# Designing a nanobody against a mycobacterial amidase

The target is an amidase from Mycobacterium sp. 852002-40037_SCH5390672.

Target sequence: MLRKQPAAVLAVSVLLLAACSQSRPVATTAAPTTAMSTAPAAPVHGNQVAIDGFAFEPASVTVAAGTTVTWTNRDEEPHTVAASDGSFHSPGMGTGATFAHTFSTAGTFDYVCSIHPMMRGTVVVTG

Starting nanobody, numbered sequentially: QVQLVESGGGSVQAGGSLRLSCAASGSTSSINVYGWFRQAPGKEREGVAALYPYYDFTYYADSVKGRFTVSLDNAKNTVYLQMNSLKPEDTALYYCAAVDSSARRVNSVSSYDYWGQGTQVTVSA

All structures here are computer models, and every effect on binding is predicted from them rather than measured.

## The loops facing target residues P78 and I115

The first mutant, Y55->P in the nanobody's CDR2, comes out behind the starting design in the prediction. Y55 rests against target T80 and I115 and hydrogen-bonds to S114, whereas the mutant cannot be placed reliably. Proline lacks tyrosine's reach and hydrogen-bonding group, which probably explains the loss.

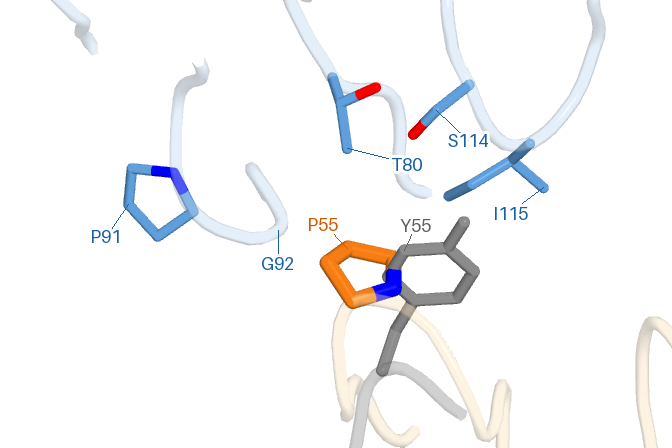
Y55->P near target T80, S114 and I115, with the old side chain gray, the new one orange and target residues blue. Throughout, dashed lines are the polar contacts of just the one model drawn; only those that persist from model to model count as bonds in the text.

A103->P/R104->G, in CDR3, is predicted to be strongly beneficial and becomes the current lead. P103 keeps alanine's backbone hydrogen bond to target H116 and adds packing against I115 and H116. G104 gives up arginine's contact with target F54, only grazing F54 and E77. A rigid proline beside a flexible glycine may help the loop fit, but their contributions cannot be separated.

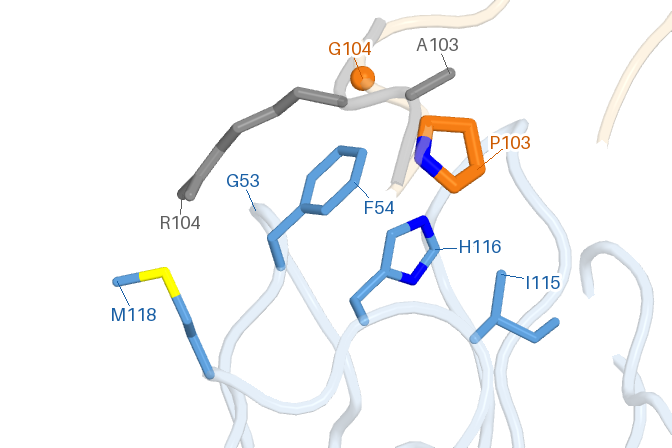
A103->P/R104->G beside target F54, I115 and H116.

With Y52->N in CDR2, the prediction falls far behind the current lead. Y52 lies against target P78, and the asparagine mutant has no dependable docked position. Aromatic rings stack well on proline, so a small polar amide is probably a poor substitute.

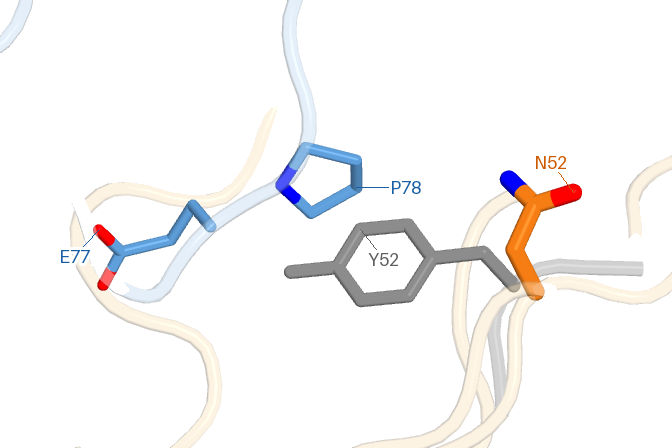
Y52->N near target E77 and P78, with the mutant laid onto the earlier pose.

Y55->W comes out ahead in the prediction and is carried forward. Tryptophan keeps the hydrogen bond to target S114 and the contact with I115, leaves T80, and presses against R3 and S114. Its indole offers a broader surface while still donating a hydrogen bond. The pose also shifts and nanobody Y59 gains a hydrogen bond to target E76, so the benefit may be partly indirect.

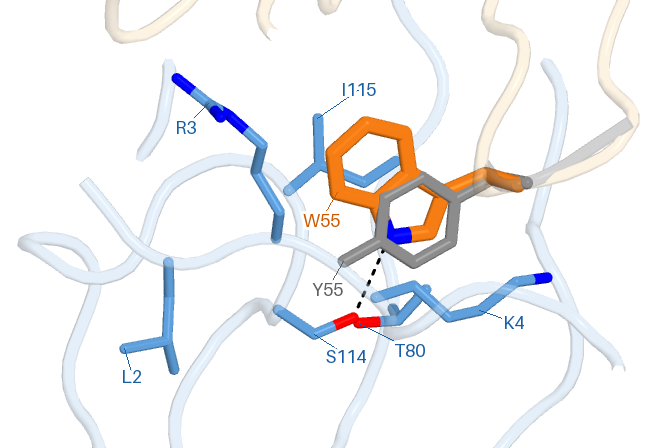
Y55->W among target R3, T80, S114 and I115, with the old binder laid onto the new pose.

The mutant W55->Y/P103->G is predicted to be strongly deleterious. Y55 hydrogen-bonds to target S114, including its backbone, and touches I115, but G103 loses proline's packing and hydrogen bond and merely brushes H116. The pose moves, and nanobody Y59 loses its bond to target E76. Since tyrosine already trails tryptophan, glycine cannot take all the blame.

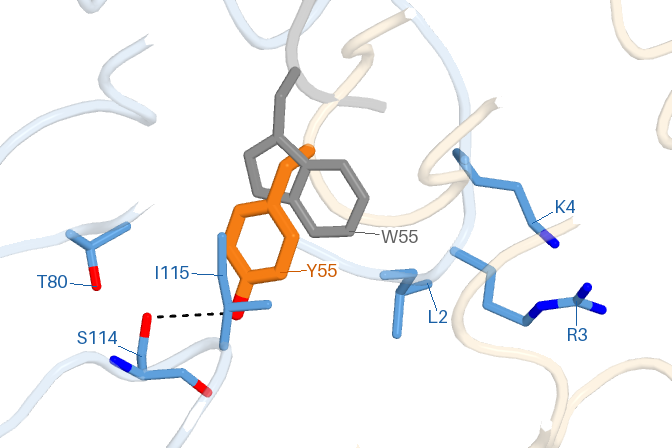
W55->Y near target R3, S114 and I115.

Y52->F/W55->Y/P103->G/G104->R also lands far behind in the prediction. No reliable complex emerges. The mutant repeats the previous unfavorable pair, so it reveals little about restoring R104 or about removing the hydroxyl from Y52, which sits against target P78 and I115.

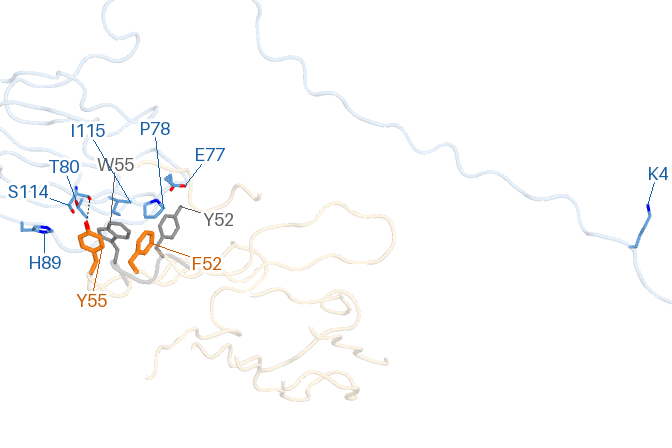
W55->Y and Y52->F near target P78, S114 and I115.

## CDR3 and its CDR2 neighbors along target H116 and E77

For D56->S/P103->L/G104->S/V106->L, the predicted effect is strongly deleterious. In the current lead, D56 only skims target K4, P103 engages I115 and H116, and V106 lies against E77 and hydrogen-bonds to it through the backbone. The mutant's placement is uncertain. Replacing proline and the β-branched valine with leucines may loosen the loop that presents those backbone bonds.

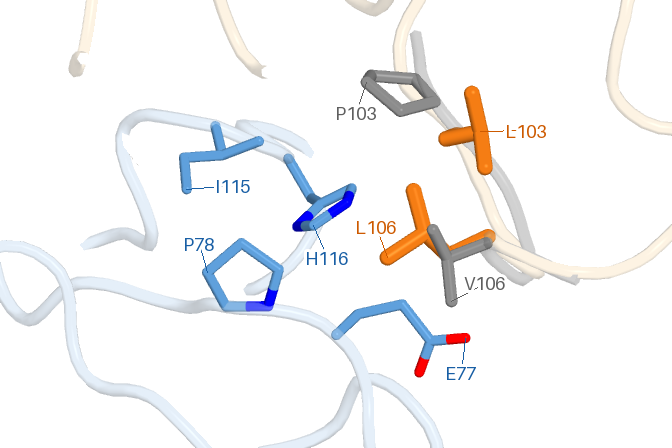
P103->L and V106->L near target E77, I115 and H116, with the mutant laid onto the earlier pose.

D56->G/G104->R comes out far behind in the prediction. Both original residues make only glancing contact, D56 with target K4 and G104 with F54 and E77, yet the mutant finds no convincing pose. Lost contacts do not explain this. Loop shape might, since one loop gains a glycine and the other loses one.

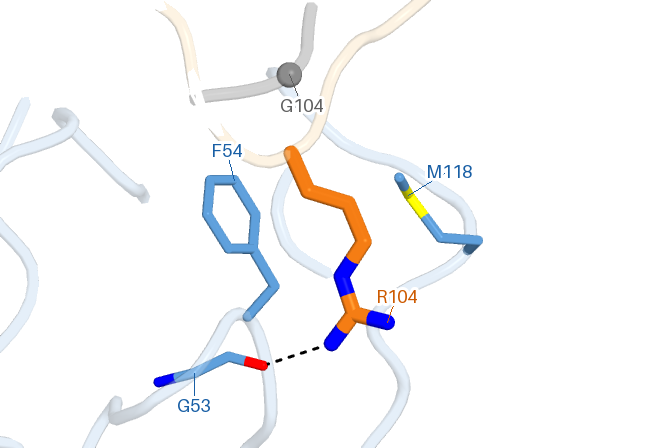
G104->R beside target G53, F54 and M118.

Y59->L/D100->Y is predicted to be neutral, and the current lead stays. Leucine cannot make Y59's hydrogen bond to target E76 and only grazes E76, E77 and P78. Position 100, in CDR3, has no lasting target contact with either side chain. The pose shifts and nanobody P103 loses its bond to target H116, so the contacts leave the unchanged outcome unexplained.

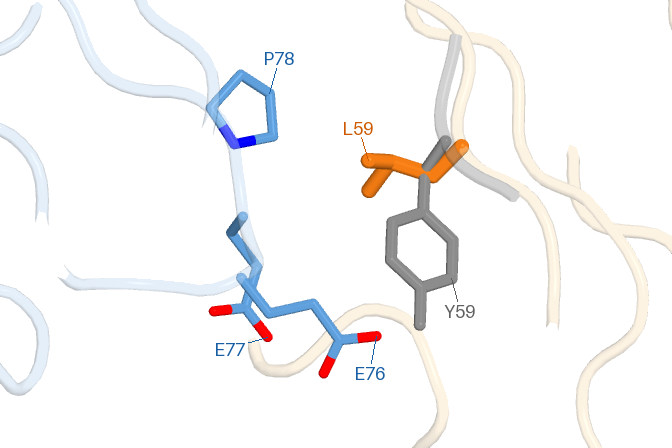
Y59->L near target E76, E77 and P78.

Y54->A/S102->T, spanning CDR2 and CDR3, is predicted to be beneficial and becomes the current lead. Alanine gives up Y54's contact with target R3. Where S102 only brushes target I115, H116 and M118, T102 settles against H116 in a shifted pose. Threonine's extra methyl group may improve the fit, though removing the tyrosine could matter too.

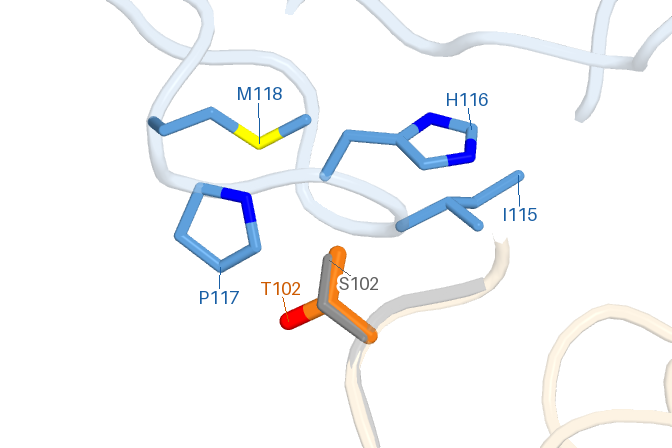
S102->T beside target I115, H116 and M118, with the old binder laid onto the new pose.

## The edge around target E76 and G92

The prediction puts F57->N/Y59->N/N107->Y/S108->R ahead, and all four edits are carried forward. In CDR2, N57 keeps the contact with target P78 and touches G92 instead of G94, while N59 hydrogen-bonds to the backbone of E76. In CDR3, Y107 leans on target E76, which asparagine hardly reached, and position 108 still makes no steady contact. A short amide and a broad ring may suit E76 together, but no edit is isolated.

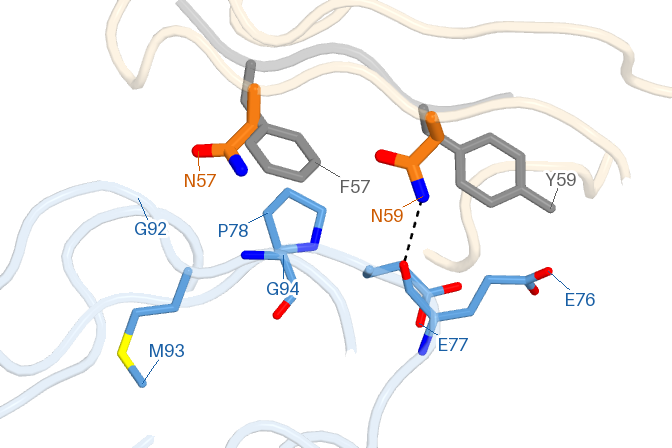
F57->N and Y59->N near target E76, P78, G92 and G94.

N59->Y/T102->S is predicted to be strongly deleterious. N59 bonds to the target's E76 backbone and T102 now contacts both H116 and M118, whereas the mutant has no trustworthy placement. Both replacements are tolerated in earlier designs, so context seems to matter. One possibility is that Y59 now competes with nanobody Y107 for room.

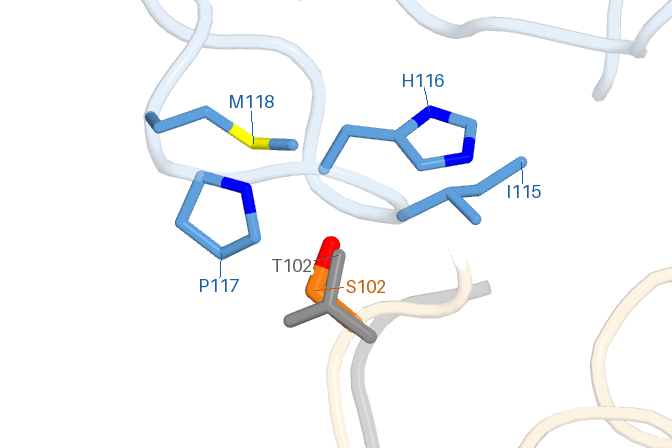
T102->S beside target I115, H116 and M118.

## Across both loops, from target S114 to E76

W55->L/V106->R falls far behind in the prediction. Its docking is unresolved. Leucine cannot supply tryptophan's hydrogen bond to target S114 and offers I115 less surface. Arginine might seem a match for the acidic E76 and E77, but it replaces a compact valine already fitted against both. Either edit could be responsible.

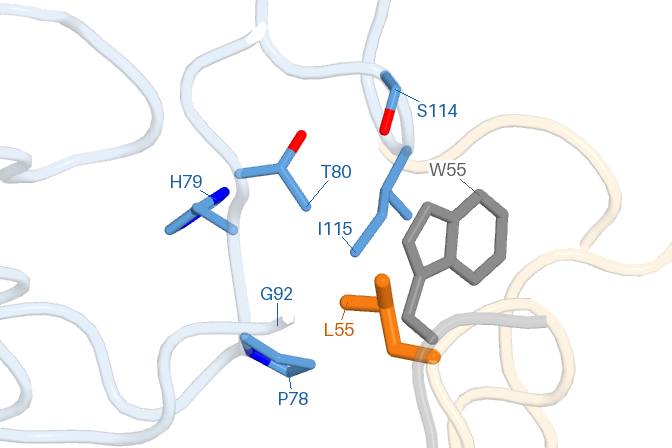
W55->L near target T80, S114 and I115.

A strongly deleterious effect is predicted for W55->Y/N59->L/G104->Y/Y107->F. The model gives no dependable arrangement. The mutant shrinks the ring at target S114, removes the amide that bonds to E76, strips the hydroxyl from the ring beside E76, and replaces the CDR3 glycine with a bulky residue. These costs may accumulate.

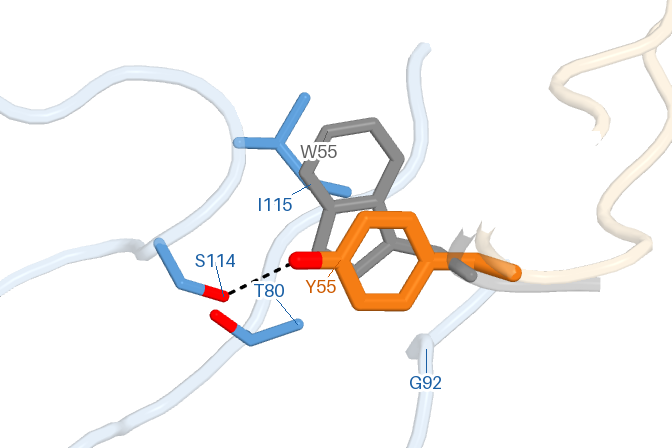
W55->Y near target T80, S114 and I115.

Y52->M/G104->L ends up far behind in the prediction. Again the complex cannot be modelled with confidence. Methionine is hydrophobic but lacks the flat face that Y52 presents to target P78 and I115, and leucine restricts the backbone more than glycine does. As with asparagine at 52, losing the ring may be costly.

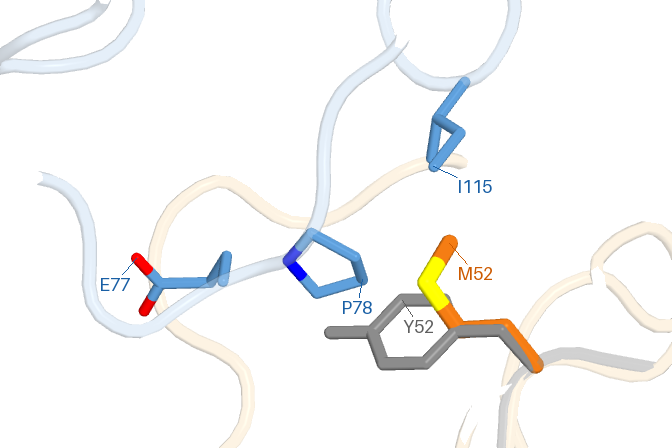
Y52->M near target E77, P78 and I115, with the mutant laid onto the earlier pose.

N57->V/T102->S/G104->S/Y107->F is predicted to be strongly deleterious. V57 preserves the contacts with target P78 and G92, and S104 reaches F54. S102 leaves target H116 and M118 to touch I115 and bond to its backbone, while F107 hardly meets E76. Although unedited, nanobody P103 loses both its packing against target I115 and its bond to H116. The new contacts apparently fail to make up for a disturbed CDR3.

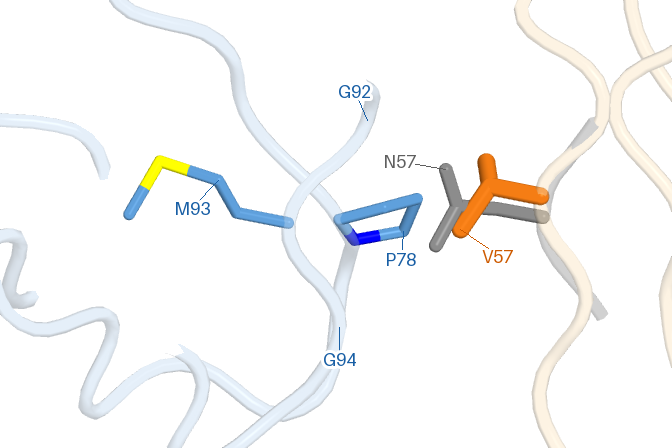
N57->V near target P78, G92 and G94.

## What this target wants from a binder

The best design carries Y54->A/Y55->W/F57->N/Y59->N/S102->T/A103->P/R104->G/N107->Y/S108->R. It comes out far ahead of the start in the prediction, with a confidently modelled interface.

Final nanobody: QVQLVESGGGSVQAGGSLRLSCAASGSTSSINVYGWFRQAPGKEREGVAALYPAWDNTNYADSVKGRFTVSLDNAKNTVYLQMNSLKPEDTALYYCAAVDSTPGRVYRVSSYDYWGQGTQVTVSA

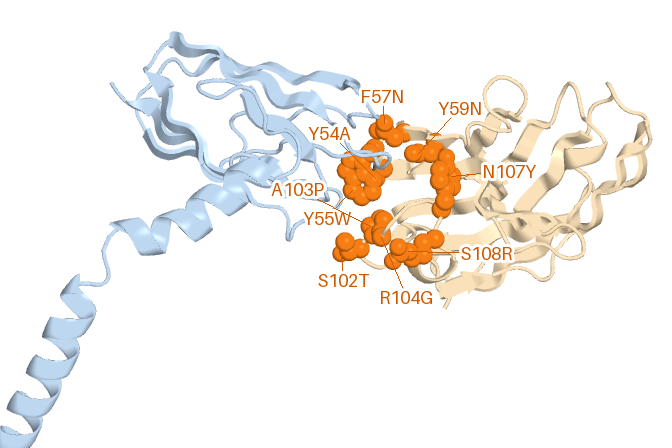
The final complex, with the target pale blue, the binder pale orange and side chains that differ from the start as orange spheres.

In CDR2, the predictions favor Y52 against target P78 and I115, and W55, a large ring that can hydrogen-bond, at S114 and I115. These have the clearest support, from single edits. Short polar side chains are favored as part of a group, with N57 at target P78 and G92, and N59 at the E76 backbone.

In CDR3, they favor a compact stretch: T102 against target H116 and M118, P103 against I115 with a backbone bond to H116, and glycine at 104. Nanobody R105 then meets target F54, V106 lies along E76 and E77 with a backbone bond to E77, and Y107 covers E76.

The predictions argue against losing the aromatic ring at nanobody position 52 or 55. Mutants that replace T102, P103, G104 or V106 also fare poorly, though always alongside other edits, so the safer course is to preserve that stretch as a unit.